# Side-chain replacements in a nanobody directed at TusC

The nanobody covers a largely helical surface of the sulfur relay protein TusC from Methylomonas koyamae, where hydrophobic side chains lie beside acidic and polar ones.

Target sequence: MKSFLFVMRRPPHSGVGLAESLDALLTAAAFDQRVAVLWLDDGVLQLLAQQQPESLALKDTSAIFTALELYEVTELYLERESLQERGLVPEDLILPVRLVGRREINALIGGFAVAVPD

Starting nanobody: QVKLEESGGGLVQAGRSLRLSCAASEHFDNFIFIGWFRQAPGKERESVAVILIKPGATSYADSVKGRFTISRDNAKKTLYLQMNSLKPEDTAVYYCAALAYRNLDSLSWGQGTQVTVSS

Modelled complex:
Amino acid sequence: MKSFLFVMRRPPHSGVGLAESLDALLTAAAFDQRVAVLWLDDGVLQLLAQQQPESLALKDTSAIFTALELYEVTELYLERESLQERGLVPEDLILPVRLVGRREINALIGGFAVAVPD
Amino acid sequence: QVKLEESGGGLVQAGRSLRLSCAASEHFDNFIFIGWFRQAPGKERESVAVILIKPGATSYADSVKGRFTISRDNAKKTLYLQMNSLKPEDTAVYYCAALAYRNLDSLSWGQGTQVTVSS
């Protein structure tokens, strides 16, 4: 078993984005690899709700979270300062994430065998 | 716009079987995953079984493992759920849902089909 940290730094819709990363990380998890995800920098913007209110009802929260839960990808990290610098709070996000301080990010990344950028 | 239409629900005695079908308007290659979800009265909607399309990997809720089997026919764009050894606890509205590459904001949902399992 290898451990993979998928590092999401790019804003939504900037080329190869969340869909391709999600496909890769779910595939790794389906083959019994330890998979975690870290959002930081502009990557935190990937977790904002889209402006289609009817599709954002509380009971139909995150399609992405449904996929992550089914494949037991539970280690979801986000850099706290990346939210603060963009005027965001955790309540703005479509996923429950574990906030990590910026000075702890290098240690977090170093705890995985492979770091995969988006 | 993805359209999903379930069929095959009904009233069945405990211990018996049912097979659900879900017809999709698009090829499955357009989806990250497609699967079955259910909602019993007064309860939250829960996942039952899902196929991750590219690798073909399946995942099942613990409560249905060994009894339910998810499968698909790509040519017919149809998803199936074979439900064996049904229990009263399986009574729910069953929904087909898919996550498309083009729209990660929400799942595409069918209208649902009622499954009622009597003692």
């Amino acid at each position: 078993m290898k451990s993979f940290l998928f590092v999401m730094r790019r804003p939504p819709h900037s080329g190869v984005g969340l869909a391709e990363s999600l496909d890769a990380l779910l595939t790794a998890a389906a083959f019994d690899q330890r998979v975690a995800v870290l959002w930081l920098d502009d990557g935190v913007l990937q977790l904002l709700a889209q402006q289609q209110p009817e599709s954002l009802a509380l009971k139909d929260t995150s399609a992405i979270f449904t996929a992550l839960e089914l494949y037991e990808v539970t280690e979801l990290y986000l850099e706290r300062e990346s939210l603060q610098e963009r005027g965001l709070v955790p309540e703005d996000l479509i996923l429950p994430v574990r906030l990590v301080g910026r000075r702890e990010i290098n240690a977090l990344i170093g705890g995985f065998a492979v770091a995969v950028p988006d | 716009q993805v359209k999903l239409e379930e069929s095959g629900g009904g009233l069945v005695q405990a211990g018996r079987s049912l097979r659900l079908s879900c017809a999709a308007s698009e090829h499955f290659d357009n989806f990250i995953f497609i699967g079955w979800f259910r909602q019993a009265p007064g309860k939250e909607r829960e996942s039952v079984a899902v196929i991750l399309i590219k690798p073909g990997a399946t995942s099942y809720a613990d409560s249905v493992k060994g009894r339910f089997t998810i499968s698909r026919d790509n040519a017919k764009k149809t998803l199936y759920l074979q439900m064996n050894s049904l229990k009263p606890e399986d009574t729910a509205v069953y929904y087909c849902a898919a996550l498309a590459y083009r729209n990660l904001d929400s799942l595409s949902w069918g209208q649902g089909t009622q499954v009622t399992v009597s003692s």

Numbering is sequential along each chain and follows no antibody scheme. All structures and binding effects described here are computed, and none has been measured. Each variant is compared with its parent, the best design up to that point.

## 1. F33K and P55I

Binder F33, in CDR1, rests on target A67, while P55, in CDR2, lies against target T27 and F31. Replacing both gives a large predicted loss. No reliable binding mode emerges, perhaps because lysine brings charge into a nonpolar contact.

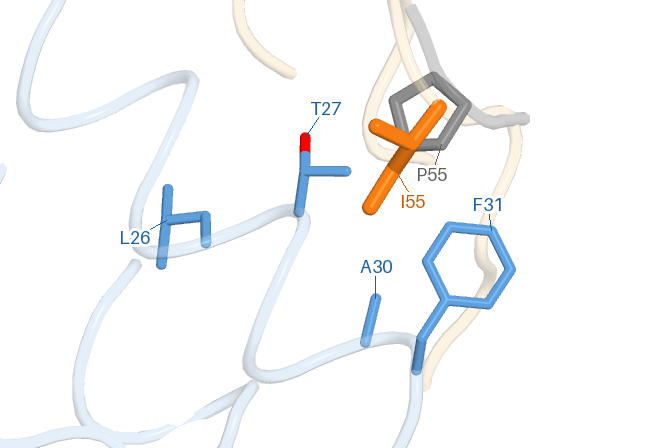
P55I overlaid on the parent's pose near target T27 and F31, with the old side chain gray, the new one orange and target residues blue. In every panel, a dashed line is a polar contact in that particular model; the text follows the consensus of the predictions, so the two can differ.

## 2. F33Y, Y101A and S106R

F33 touches target A67. In CDR3, Y101 contacts target A19 and hydrogen-bonds to D23, and S106 grazes D60 and A63. This variant is predicted to weaken binding greatly. Its placement is uncertain, and removing the tyrosine's bond to D23 may contribute.

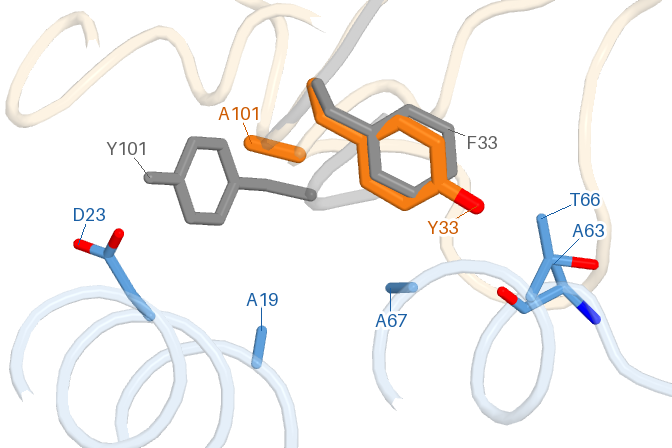
F33Y and Y101A overlaid on the parent's pose near target A19, D23 and A67.

## 3. L52W, T58D and S106N

L52 sits against target L26 and Y71, with a backbone hydrogen bond to the latter. T58 skims target Y71, and S106 skims D60 and A63. The modelled interface deteriorates sharply, leaving no dependable pose. Tryptophan may be too bulky for the leucine's site.

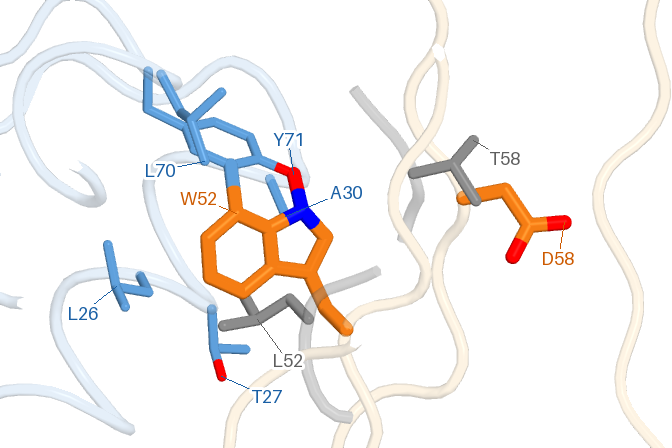
L52W and T58D near target L26 and Y71.

## 4. F33M and L52Y

These replacements alter the contacts of F33 with target A67 and of L52 with L26 and Y71. They are expected to hurt substantially. The binder cannot be placed reliably, suggesting that hydrophobic bulk alone is insufficient at one or both sites.

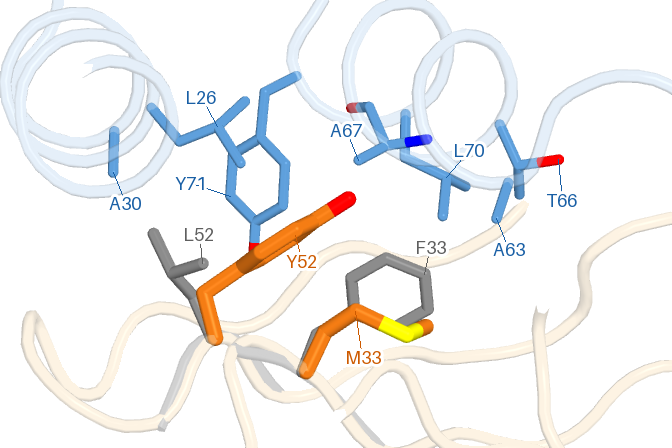
L52Y and F33M overlaid on the parent's pose near target L26, A67 and Y71.

## 5. V50L, L52V and D105Y

V50 touches target L70, L52 meets L26 and Y71, and D105 hydrogen-bonds to Q50. The combination is predicted to be deleterious. Reshaping the CDR2 side chains may spoil their fit, but without a trustworthy pose the cause remains open.

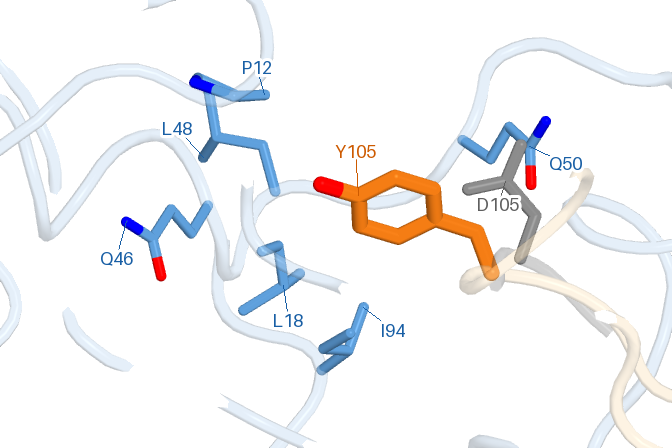
D105Y near target Q46, Q50 and I94.

## 6. P55S

Serine replaces the proline that lies against target T27 and F31. The result is a large predicted gain, and this variant becomes the parent. S55 only brushes T27, but binder K54 gains a salt bridge to target E20, I32 reaches D23, and L107 reaches T66. Binder A57 loses its backbone hydrogen bond to Y71. Since the added contacts lie elsewhere, releasing proline's backbone constraint plausibly lets the binder settle differently.

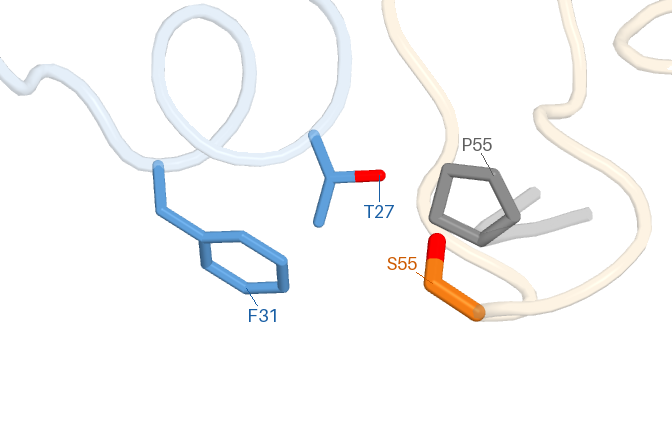
P55S near target T27 and F31.

## 7. F33L, L52Y and D105L

In this parent, F33 contacts target A67 and L70, L52 contacts L26, T27 and Y71, and D105 contacts Q50. Predicted binding weakens markedly, and no clear pose emerges. As in variant 4, an aromatic ring at position 52 may crowd the helices.

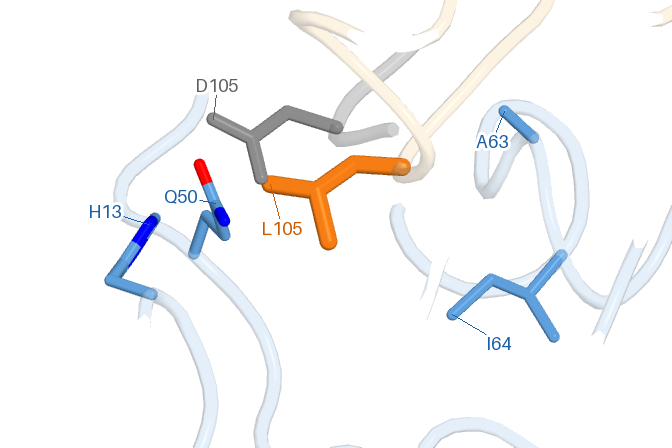
D105L overlaid on the parent's pose near target Q50 and I64.

## 8. K54R and Y101I

K54 pairs with target E20, while Y101 touches A19 and hydrogen-bonds to D23. Replacing them yields a predicted loss. R54 only grazes E20 and D23, and I101 scarcely reaches A19. The missing polar interactions probably outweigh a new contact between binder S59 and target Y71.

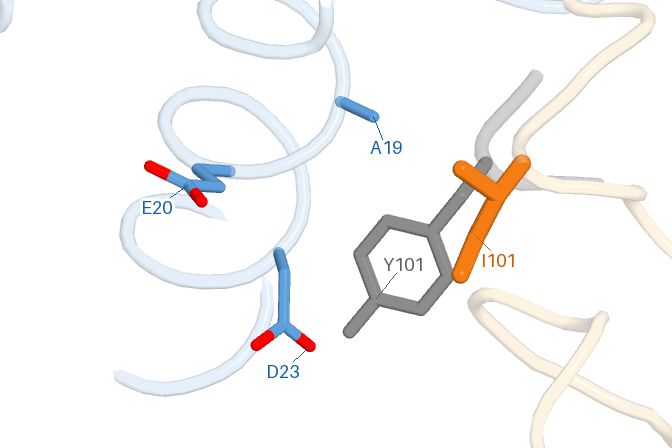
Y101I near target A19, E20 and D23.

## 9. I32L

I32, in CDR1, lies against target A19 and D23. Changing it to leucine is expected to hurt. L32 contacts L22 and D23, and the binder framework gains contacts with T66 and L70. However, K54 loses its salt bridge, F33 leaves target L70, and Y101 no longer presses against D23. The altered branching appears to shift the binder unfavorably in this parent.

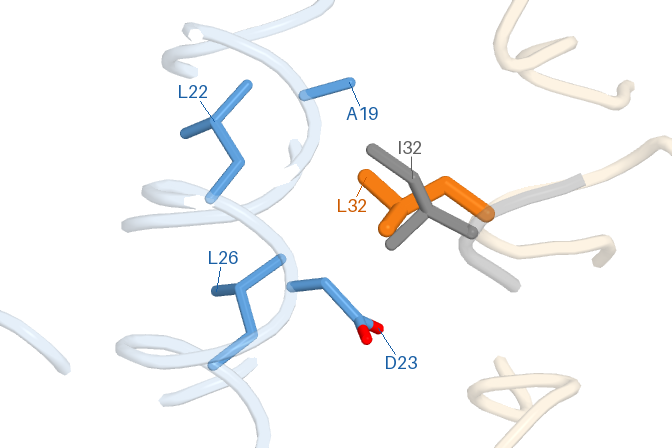
I32L near target A19, L22 and D23.

## 10. L52S, L99N and D105E

L52 nestles among target L26, T27 and Y71, L99 lightly touches L22, A63 and A67, and D105 meets Q50. The variant is predicted to be strongly deleterious. Its pose is unresolved, possibly because polar side chains replace leucines facing largely nonpolar surface.

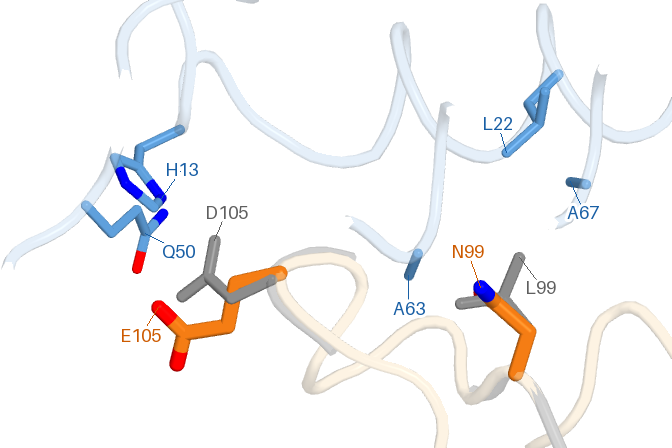
D105E and L99N overlaid on the parent's pose near target L22, Q50 and A63.

## 11. V50T, L99K and L104P

V50 contacts target L70, L99 skims L22, A63 and A67, and L104 covers L18 and A19. A large predicted loss follows, with no credible placement. Added polarity, a buried charge or proline's restriction of CDR3 could each be responsible.

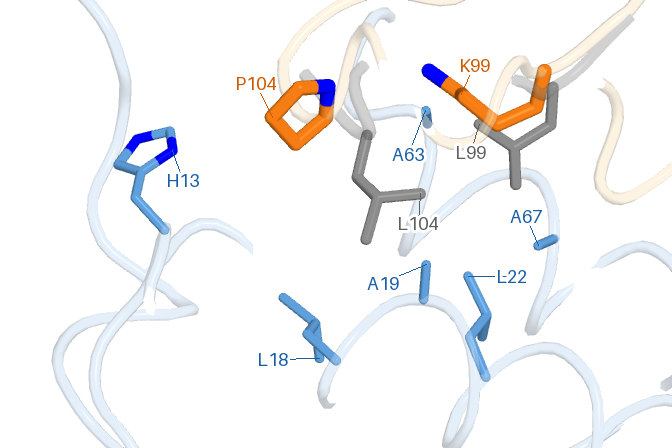
L104P and L99K overlaid on the parent's pose near target L18, A19 and L22.

## 12. Y101K and L107V

Y101 engages target A19 and D23, and L107 spans A63 and T66. The modelled interface deteriorates severely. K101 only brushes A19, V107 keeps T66 alone, and binder K54 loses its bridge to E20. Lysine finds no acidic partner, and valine seems too short to reach A63.

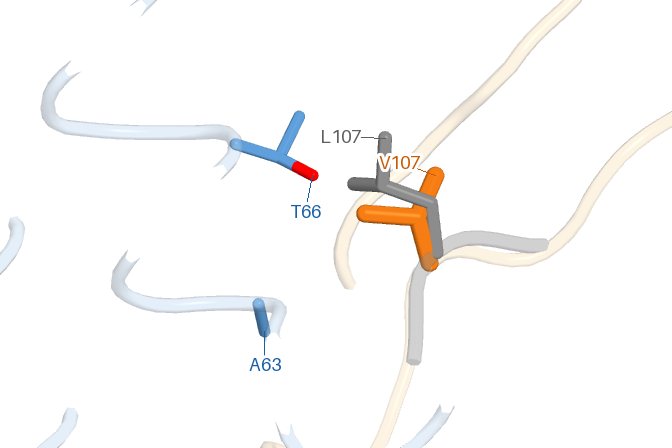
L107V near target A63 and T66.

## 13. S59F

S59, in CDR2, makes marginal contact with target Y71. Phenylalanine here is predicted to weaken binding. The ring lies against L70 and Y71, while binder F33 loses L70, so the new packing may come at the expense of the existing fit.

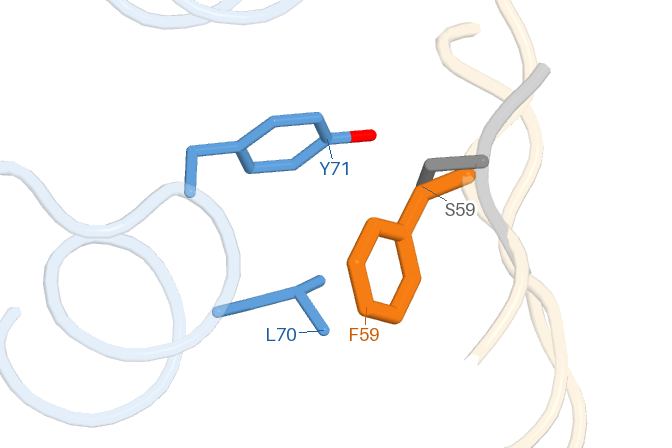
S59F near target L70 and Y71.

## 14. L99H

L99 sits just within reach of target L22, A63 and A67. Histidine is expected to hurt greatly, and the binder has no well-defined pose. The leucine's sparse contacts do not explain so large an effect, though a polar ring may be poorly tolerated in these nonpolar surroundings.

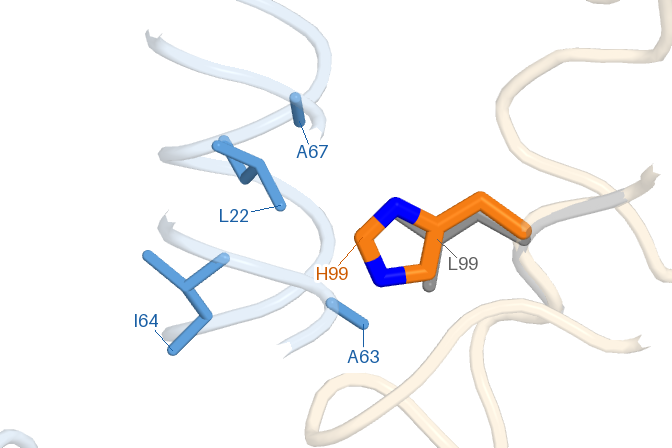
L99H overlaid on the parent's pose near target L22, A63 and A67.

## 15. Y101R and D105Y

Y101 touches target A19 and hydrogen-bonds to D23, and D105 rests on Q50. The pair is predicted to strengthen binding and is carried forward. R101 forms salt bridges with E20 and D23. Y105 lies against target Q50, I64 and I94 and hydrogen-bonds to the Q46 backbone. Binder S55 and S59 also gain hydrogen bonds, to T27 and Y71 respectively.

Arginine's broad guanidinium group may span the acids in a way that lysine in variant 12 does not, while tyrosine appears to reach surface that aspartate leaves uncovered. Neither replacement is tested alone, so their contributions cannot be separated.

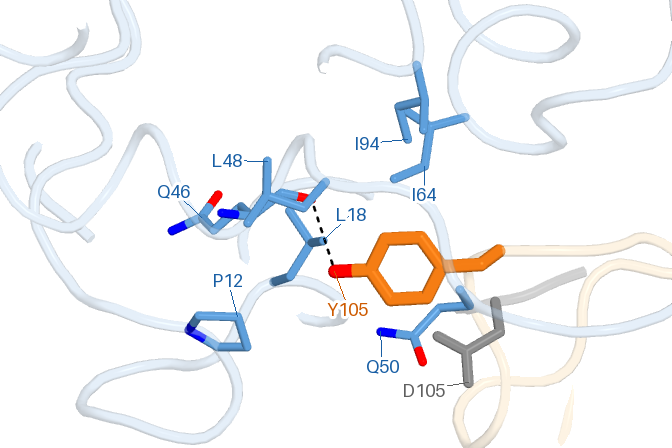
D105Y near target Q46, Q50, I64 and I94.

## 16. F33L and L107F

F33 contacts target A67, and L107 contacts A63 and T66. The exchange is predicted to be neutral, and the parent is retained. L33 only grazes A67, F107 keeps the leucine's partners, and binder S59 loses its hydrogen bond to Y71. The changes may be individually tolerated or may offset each other.

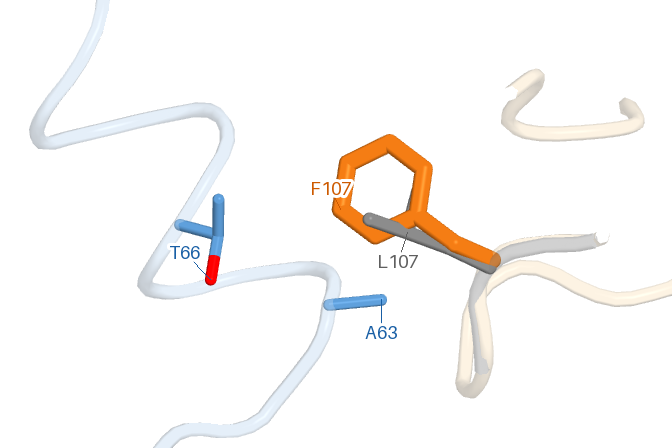
L107F near target A63 and T66.

## 17. R101W and N103T

R101 bridges target E20 and D23, and N103 hydrogen-bonds to Q52. Replacing them produces a large predicted loss. W101 lies against A19, E20 and D23 without pairing charges, T103 makes no steady contact, and binder S55 and S59 lose their hydrogen bonds. Extra packing apparently cannot compensate for these polar interactions.

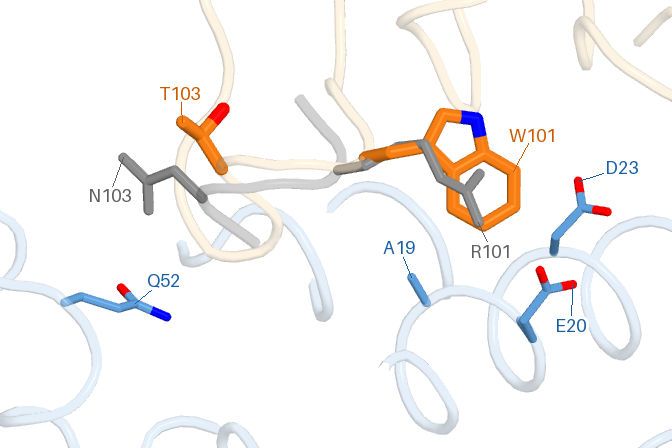
R101W and N103T near target E20, D23 and Q52.

## 18. I32L, F33L and L107F

I32 touches target A19, F33 touches A67, and L107 touches A63 and T66. The modelled interface improves, and all three replacements are kept. L32 contacts L22 and D23, L33 grazes A67, and F107 covers A63 and T66. Target Y71 gains packing from binder V50 and backbone hydrogen bonds from L52 and A57, but loses its bond to S59. Binder L104 leaves target L22.

Only I32L distinguishes this from variant 16, yet that replacement is predicted to be deleterious in variant 9. Its benefit therefore seems to depend on context, perhaps the smaller neighbor at position 33 or the arginine at 101.

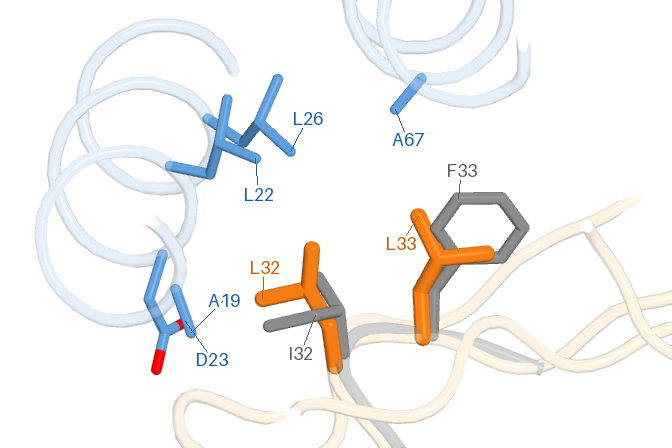
I32L and F33L near target L22, D23 and A67.

## The resulting design and the target's preferences

Variant 18 is the best design overall, with a confidently modelled interface and a large predicted gain over the start. It carries I32L, F33L, P55S, Y101R, D105Y and L107F.

Final nanobody: QVKLEESGGGLVQAGRSLRLSCAASEHFDNFLLIGWFRQAPGKERESVAVILIKSGATSYADSVKGRFTISRDNAKKTLYLQMNSLKPEDTAVYYCAALARRNLYSFSWGQGTQVTVSS

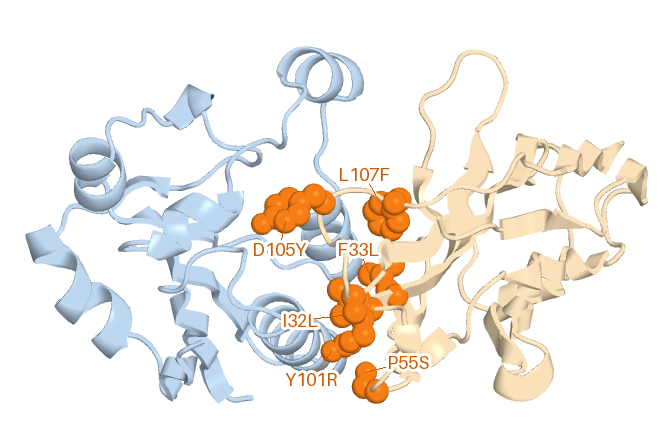
The final complex, with the target pale blue, the binder pale orange and side chains that differ from the start as orange spheres.

The predictions favor a binder that meets target E20 and D23 with K54 and R101 and covers the adjoining helical surface with aliphatic side chains. These are V50 and L52 around target L26, L70 and Y71, L99 at A63, L104 at L18 and A19, and, in the final context, L32 at L22. They also favor serine over proline at binder position 55, tyrosine at 105 alongside R101, and leucine or phenylalanine at 107.

Single replacements argue against histidine at binder position 99 and phenylalanine at 59. Combined replacements argue, less directly, against changing L52, placing charge at 33 or 99, shortening L107, or giving position 101 a side chain that makes no polar bond to target D23.